The target is a putative zinc ribbon domain-containing protein from Methanomicrobiaceae, possibly a single domain of it. The site combines loops with a helical face, mixing charged and hydrophobic side chains.

Target sequence: MNEQNEELFCQSCGIRIKSSDEQGTEKDGSKSPHYCSYCYMRGEFLQADITVNEMIELSAVKANKINVMPYDEAKKLNSVVIPGLKRWRE

Starting nanobody binder: DVQLQESGGGLVQAGGSLRLSCAASGSIDDFDIVGWWRQAPGKEREFVARILSGGTITLADSVKGRFTISIDSAENTLALQMNRLKPEDTAVYYCFAVDGRKYWGQGTQVTVSS

Predicted structure:
């Protein structure tokens, strides 16, 4: 179901998806119900070969760069949240 | 659009060294990920090394202890220092970068003779 909900979170990097413009795309161009456009376009992950630990770090660096959260706080939060996201489970 | 251009490839004897460079048309410090992949004839492209924008470096197990990856911000280049080369390292080496899109260089040939 790709119905819009008020609080969607990217199941790869953990960011909040606030509009369809921030959604990634499936192979056929339709909006992803699970992933943001920074992570997932046309059915593929842009960071396809990285580990969960690397995603934890990359997302924390990005949060710090855009002044959302200090790096250490972001990394601590991501270490709890990101491993449980759909992309990284299993 | 970002352009990546590799240089420094060539023929070297086993045990030798080469240093590859990758020049970028945009600022190399602005990418989320920069790195190197390689492809031997008849094989799929394989990961060699990458640097995340926070500075974390990851190397493939097959090259750990022999290869070093670095960024020269002043020259706006990504480098791969390859030491103690083996014939198994023979491949076309590709620079890559990611910022919300993937970018690939054209490749530079490395040939290691036994």
């Amino acid at each position: 179901m790709n119905e819009q909900n008020e609080e969607l979170f990217c199941q790869s990097c953990g960011i909040r998806i606030k509009s369809s413009d921030e959604q990634g795309t499936e192979k056929d161009g339709s909006k992803s119900p699970h992933y943001c456009s920074y992570c997932y376009m046309r059915g593929e992950f842009l960071q396809a070969d990285i580990t969960v630990n690397e995603m934890i770090e990359l997302s924390a660096v990005k949060a710090n760069k855009i002044n959302v959260m200090p790096y250490d706080e972001a990394k601590k939060l991501n270490s709890v949240v990101i491993p449980g996201l759909k992309r990284w489970r299993e | 659009d970002v352009q990546l251009q590799e240089s420094g490839g060539g023929l070297v004897q086993a045990g030798g060294s080469l240093r590859l460079s990758c020049a970028a048309s945009g600022s190399i410090d602005d990418f989320d990920i920069v790195g190197w992949w390689r492809q031997a004839p008849g094989k799929e492209r394989e990961f060699v090394a990458r640097i995340l924008s926070g500075g974390t470096i990851t190397l493939a197990d097959s090259v750990k202890g022999r290869f070093t990856i670095s960024i020269d911000s002043a020259e706006n280049t990504l480098a791969l220092q390859m030491n103690r080369l083996k014939p198994e390292d023979t491949a076309v080496y590709y620079c890559f970068a990611v910022d919300g899109r993937k970018y690939w260089g054209q490749g530079t040939q490395v040939t290691v003779s036994s």

Both chains are numbered sequentially, without an antibody numbering scheme. Every structure and outcome here comes from a prediction model, and nothing is measured in a lab.

At the start, binder D32 and I33 in CDR1 meet target L58, K62 and Q47, and framework W37 rests against target D49. In CDR2, R50, L52 and T58 surround target E54, while T56 reaches E57. K102 in CDR3 lies against target L46.

Each mutant is compared with the parent, the best design so far, and replaces it only where stated. Mutated positions always belong to the binder.

## Mutant 1

What do D to F at position 32 and R to K at position 50 do? They give a predicted loss. The parent's D32 forms a salt bridge with target K62, while R50 bridges to E54, hydrogen-bonds to the D49 backbone and touches I50. Phenylalanine has no charge and lysine has less reach, but the mutant's placement is too uncertain to show which matters.

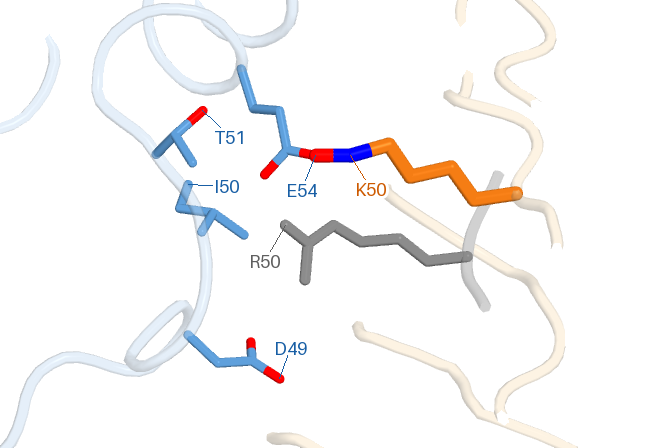
R to K at position 50 near target D49, I50 and E54, with the old side chain gray, the new one orange and target residues blue. These views use one predicted model apiece and draw its polar contacts as dashes; the description keeps to bonds found in a majority of the models.

## Mutant 2

How does the binder fare with D to E at position 32 and R to W at position 50? It is less likely to bind, by the model, and has no reliable placement. Glutamate keeps its charge, but tryptophan cannot form a salt bridge with target E54, a possible cause.

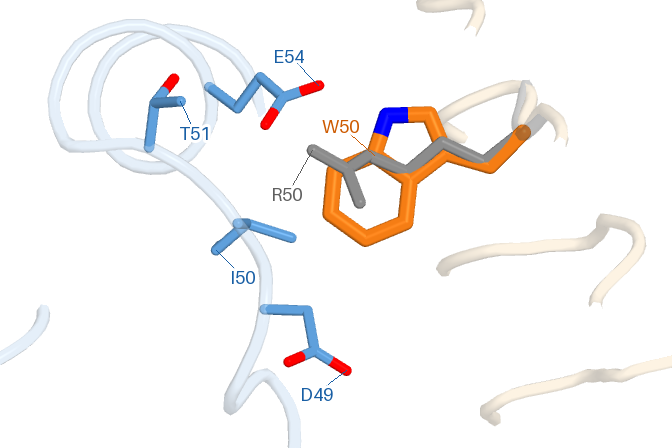
R to W at position 50, laid onto the parent's pose near target D49, I50 and E54.

## Mutant 3

What about D to E at position 32 with R to K at position 50? This is a predicted loss too, with the pose unresolved. Both charges survive, so side-chain length or shape probably matters at one or both positions.

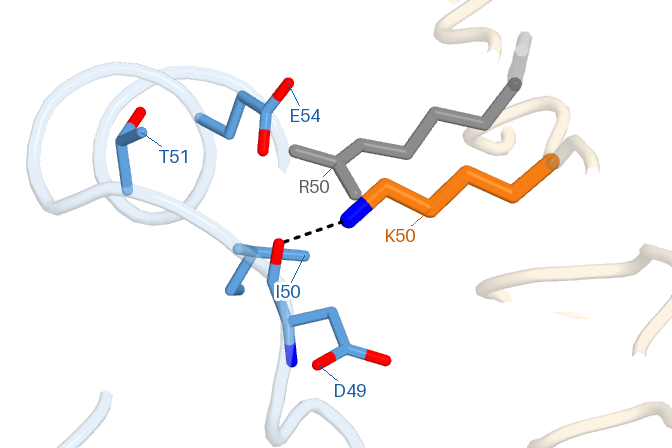
R to K at position 50 beside target D49, I50 and E54.

## Mutant 4

What follows from G to R at position 100 and R to Q at position 101, in CDR3? A large predicted gain makes this mutant the parent. Both old residues only graze target L46, as Q101 still does. R100, however, forms a salt bridge with target D21, hydrogen-bonds to S37 and lies against Y38. Binder S53 also gains a hydrogen bond to target K65. The contacts point to arginine's long, charged side chain, though it is not tested alone.

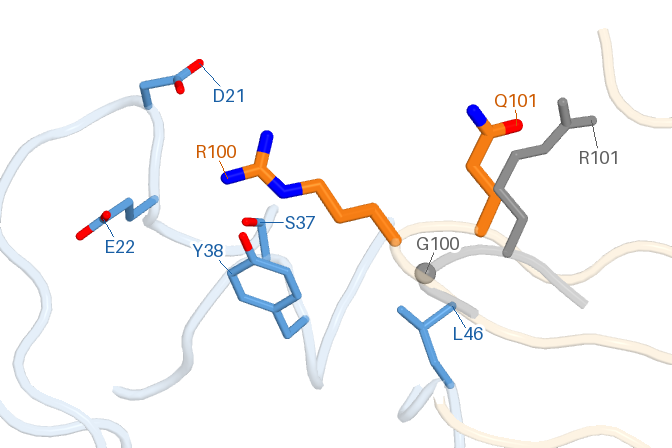
G to R at position 100 and R to Q at position 101, with target D21, S37, Y38 and L46.

## Mutant 5

What happens with R to I at position 50 and T to S at position 56? The predicted loss is large, and the model cannot place the binder confidently. In this parent, R50 bridges to both target D49 and E54, while T56 only brushes E57. Removing the positive charge seems the likelier cause.

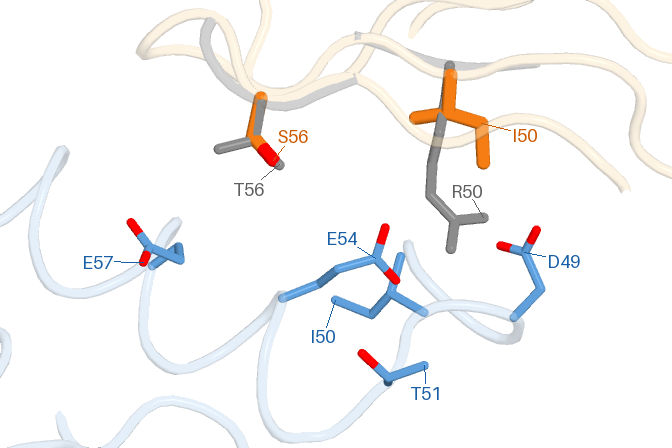
R to I at position 50 and T to S at position 56, laid onto the parent's pose near target D49, E54 and E57.

## Mutant 6

How do D to V at position 32 and R to K at position 100 compare with the parent? They are less likely to bind, by the model. V32 keeps target L58 but loses the K62 salt bridge. K100 keeps Y38 but loses D21 and S37. Binder L52 newly touches target L58, apparently too little to replace these polar contacts.

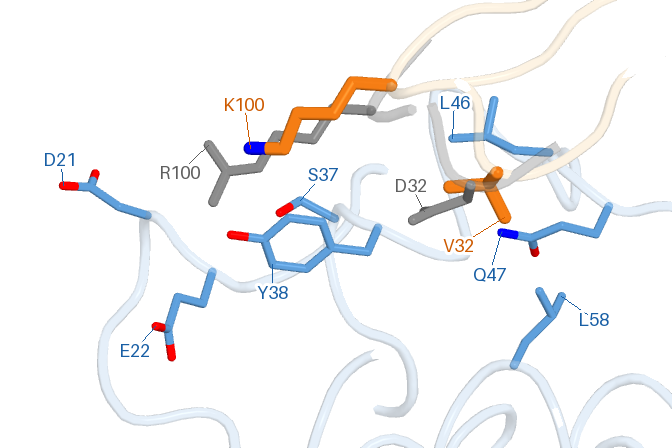
D to V at position 32 and R to K at position 100, with target D21, S37, Y38 and L58.

## Mutant 7

What comes of V to I at position 98 and D to F at position 99? They bring a predicted gain and are carried forward. I98 rests against target L46, as valine does. Where D99 only skims target Y38 and L46, F99 settles against Y38, suggesting that this aromatic patch suits a ring better than a carboxylate.

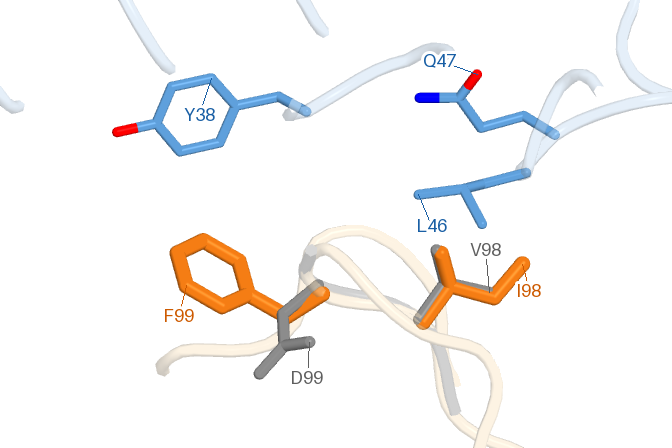
V to I at position 98 and D to F at position 99, with target Y38, L46 and Q47.

## Mutant 8

What is the effect of S to Y at position 53 and K to R at position 102? The mutant is more likely to bind, by the model, and becomes the parent. Y53 trades serine's hydrogen bond to target K65 for broad contact with V61, K62 and K65. R102 keeps lysine's contact with target L46, adding a salt bridge to E44 and hydrogen bonds to the F45 and L46 backbone, a job suited to its branched tip. Either mutation may contribute.

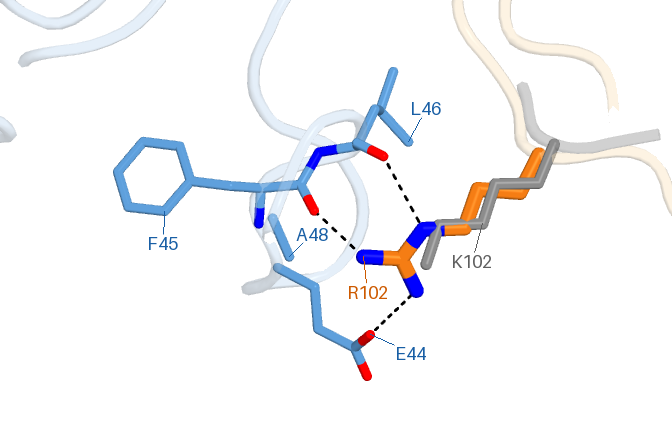
K to R at position 102 beside target E44, F45 and L46.

## Mutant 9

Where do G to N at position 54 and F to G at position 99 lead? They lead to a large predicted loss. G54 lies just within reach of target V61, whereas N54 grazes Y71. G99 gives up target Y38 for a backbone hydrogen bond to Q47. The pose shifts, pulling binder I33, W37 and R50 from their packing against target Q47, D49 and I50. Either mutation could cause the shift.

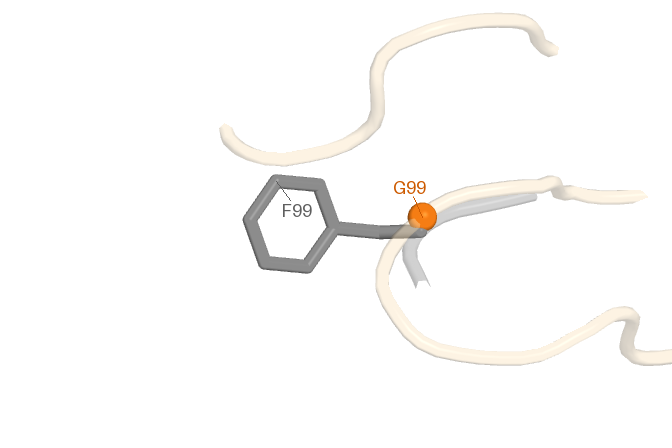
F to G at position 99, with the old binder laid onto the new pose and no target residue close enough to draw.

## Mutant 10

What do D to P at position 32 and Y to W at position 53 produce? The model predicts a large loss. W53 keeps tyrosine's partners and adds target L58. P32 still touches L58 but loses K62, salt bridge included. The missing charge or proline's rigid backbone may outweigh the extra packing.

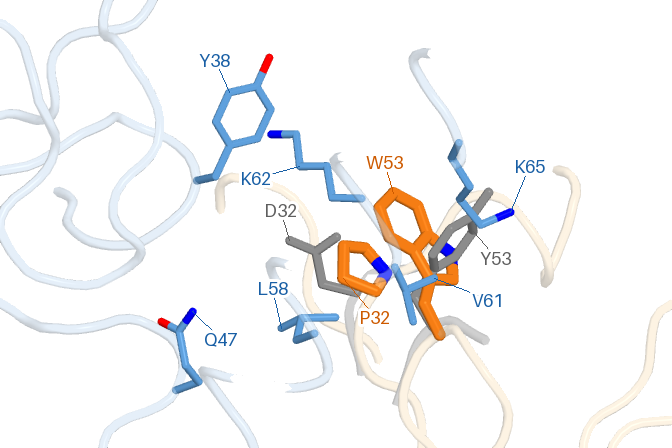
D to P at position 32 and Y to W at position 53, with target L58, V61, K62 and K65.

## Mutant 11

How does the design respond to I to V at position 33 and L to A at position 52? It is much less likely to bind, by the model, and no dependable pose emerges. The parent's I33 leans on target Q47 and its L52 on E54. Shortening both may leave gaps in the interface.

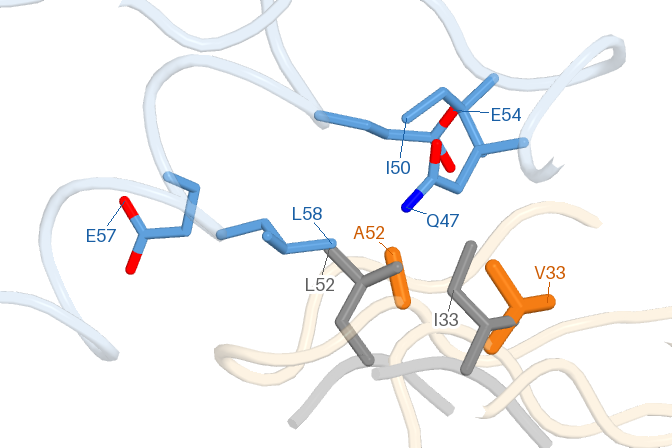
I to V at position 33 and L to A at position 52, near target Q47, E54 and L58.

## Mutant 12

What if F to D at position 99 accompanies R to G at position 100? Restoring these starting residues gives a large predicted loss. D99 hardly reaches target Y38, and G100 has no side chain to bond with D21 or S37. Binder R102 also loses its bridge to target E44, suggesting that the CDR3 contacts support one another.

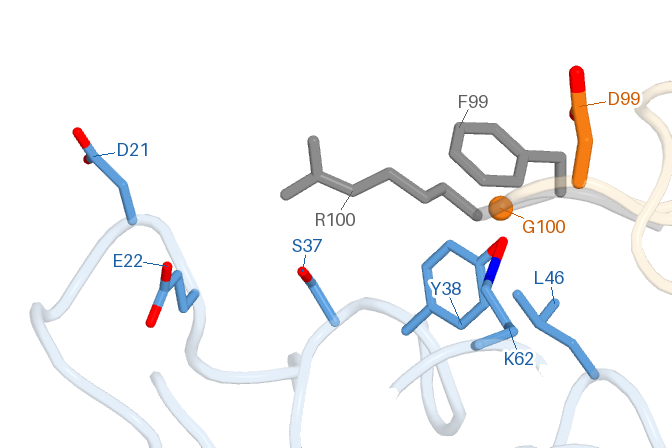
F to D at position 99 and R to G at position 100, with target D21, S37 and Y38.

## Mutant 13

What results from Y to L at position 53 and I to L at position 98? Predicted binding is about unchanged, so the parent stays. L98 keeps target L46 and Q47, while L53 keeps V61 but loses K62 and K65. Binder D32, W37 and F99 also lose packing contacts. A new salt bridge from binder D30 to target K65 may compensate, but the contacts do not fully explain the tie.

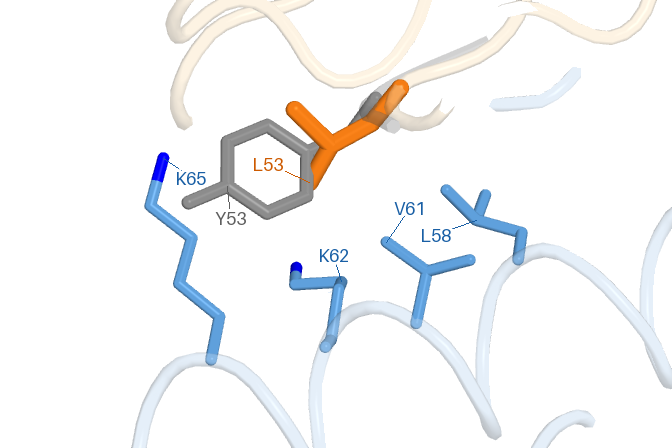
Y to L at position 53 beside target V61, K62 and K65.

## Mutant 14

How do R to K at position 50 and R to N at position 102 turn out? A large predicted loss follows. K50 still bridges to target E54 but leaves I50. The short, neutral N102 touches target L46 but loses the E44 salt bridge and the backbone hydrogen bonds. Both changes plausibly contribute.

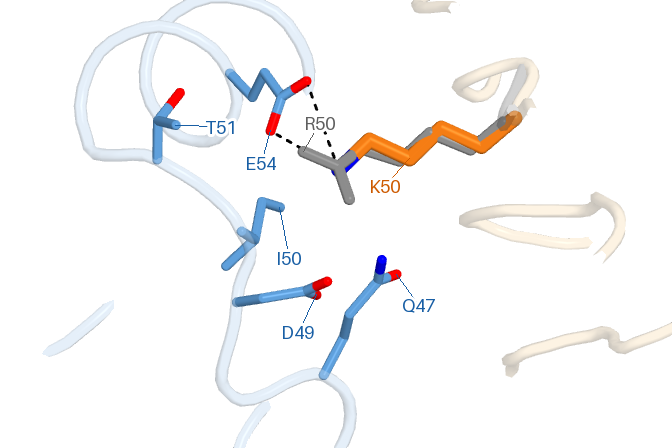
R to K at position 50 near target I50 and E54.

## Mutant 15

What is predicted for I to Y at position 33 and G to A at position 54? The mutant is far less likely to bind, by the model. Its pose is uncertain, so contacts cannot explain the result. Tyrosine might crowd target Q47, which I33 touches, or alanine might strain CDR2 where glycine passes target V61.

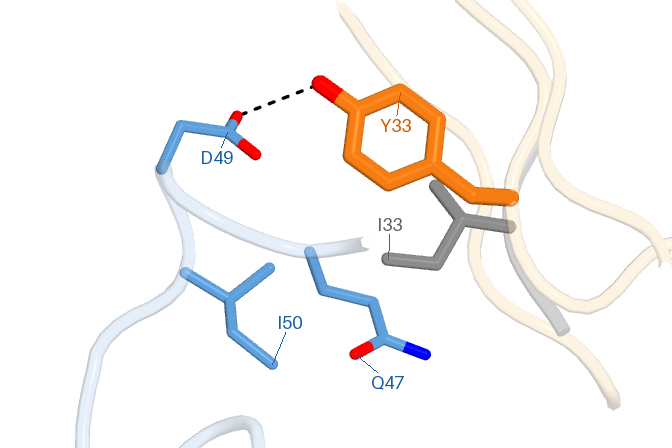
I to Y at position 33 near target Q47, D49 and I50.

## Mutant 16

What do D to L at position 32 and F to Y at position 99 bring? They bring a large predicted loss, with no trustworthy pose. Leucine cannot keep the salt bridge to target K62, and tyrosine adds a hydroxyl to the ring that meets Y38. Other losses involving position 32 make leucine a suspect, without clearing tyrosine.

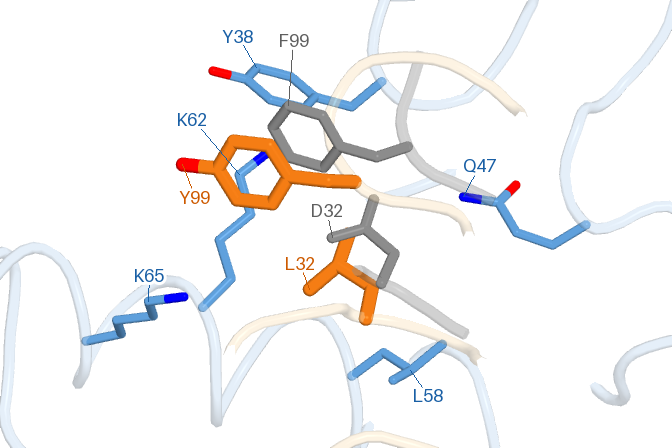
D to L at position 32 and F to Y at position 99, with target Y38, L58 and K62.

## Mutant 17

How do Y to V at position 53 and R to Y at position 100 perform? The model predicts a large loss. V53 retains only target V61. Y100 touches target Y38 but loses D21 and S37, and binder F99 comes away from Y38. Since leucine at 53 is tolerated with a similar loss of contacts, removing the arginine is the likelier cause.

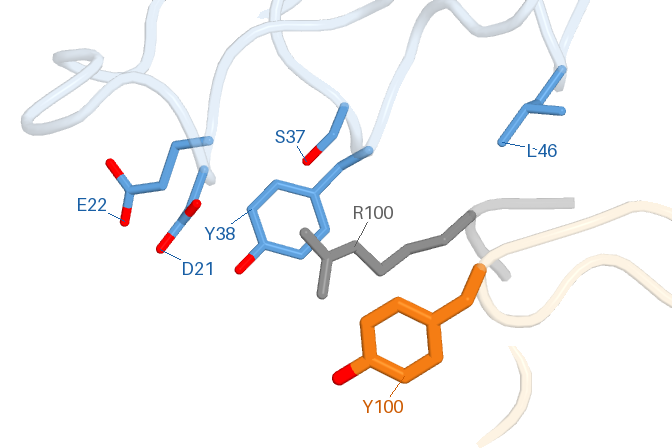
R to Y at position 100 beside target D21, S37 and Y38.

## Mutant 18

What about Y to A at position 53 with R to K at position 100? The outcome is a predicted loss. A53 scarcely reaches target L58 and V61, leaving the helix less covered. K100 again keeps Y38 while missing D21 and S37, suggesting that positive charge alone cannot replace arginine's reach and hydrogen bonding.

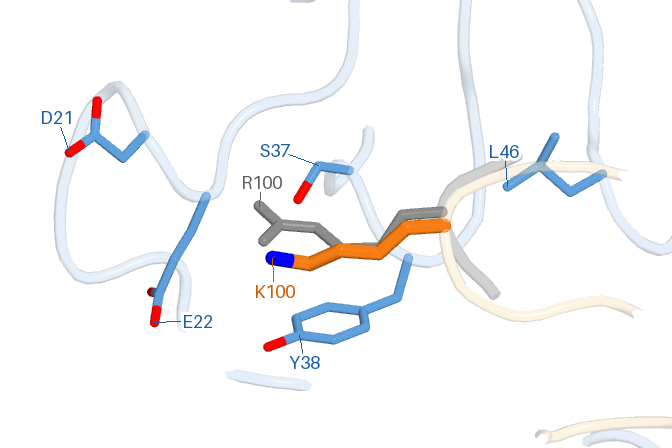
R to K at position 100 beside target D21, S37 and Y38.

## Mutant 19

What happens with R to K at position 50 and I to F at position 98? This mutant is less likely to bind, by the model. K50 keeps the bridge to target E54 and swaps I50 for a hydrogen bond to the D49 backbone. F98 adds target Y38 to L46 and Q47, but binder F99 loses Y38 and R100 loses the D21 backbone. Despite new hydrogen bonds from binder D32 and W37, the larger ring may displace its neighbours.

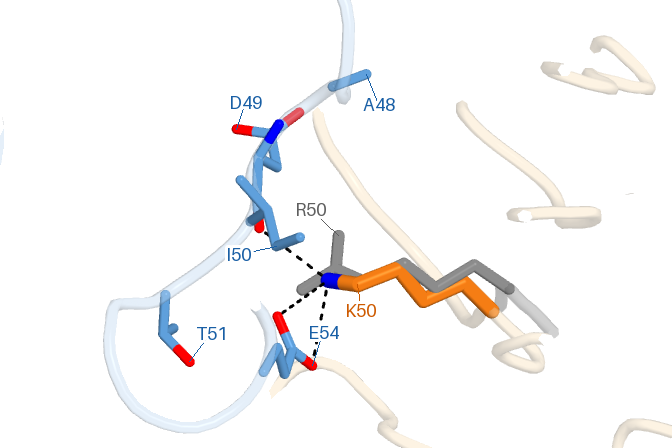
R to K at position 50 near target D49, I50 and E54.

## What the target wants

The best design is mutant 8, a large predicted gain over the start with a confidently modelled interface. It carries Y53, I98, F99, R100, Q101 and R102.

Final sequence: DVQLQESGGGLVQAGGSLRLSCAASGSIDDFDIVGWWRQAPGKEREFVARILYGGTITLADSVKGRFTISIDSAENTLALQMNRLKPEDTAVYYCFAIFRQRYWGQGTQVTVSS

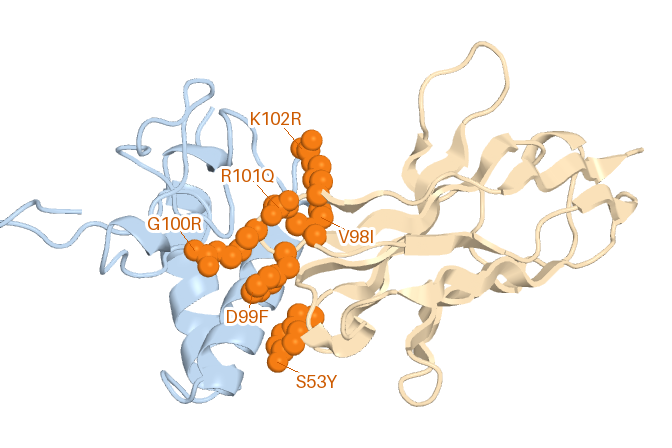
The final complex, with the target pale blue, the binder pale orange and side chains that differ from the start as orange spheres.

The predictions favor arginine at binder positions 50, 100 and 102, facing target E54, D21 and E44 respectively. Each pairs a salt bridge with packing, and the last two also hydrogen-bond to the target's backbone. Binder position 32 favors aspartate opposite target K62.

Around these charges, the model favors phenylalanine at binder position 99 against target Y38, and isoleucine or leucine at 98 against L46 and Q47. Tyrosine at 53 covers the target helix, though leucine is tolerated in one pairing. Binder I33, W37, L52 and T58 complete the interface.

The predictions argue against replacing those arginines, even with lysine, and against changing D32, removing the ring at 99, resizing I33, shrinking L52 or replacing G54. All mutations come in pairs, so these preferences for single positions remain inferences.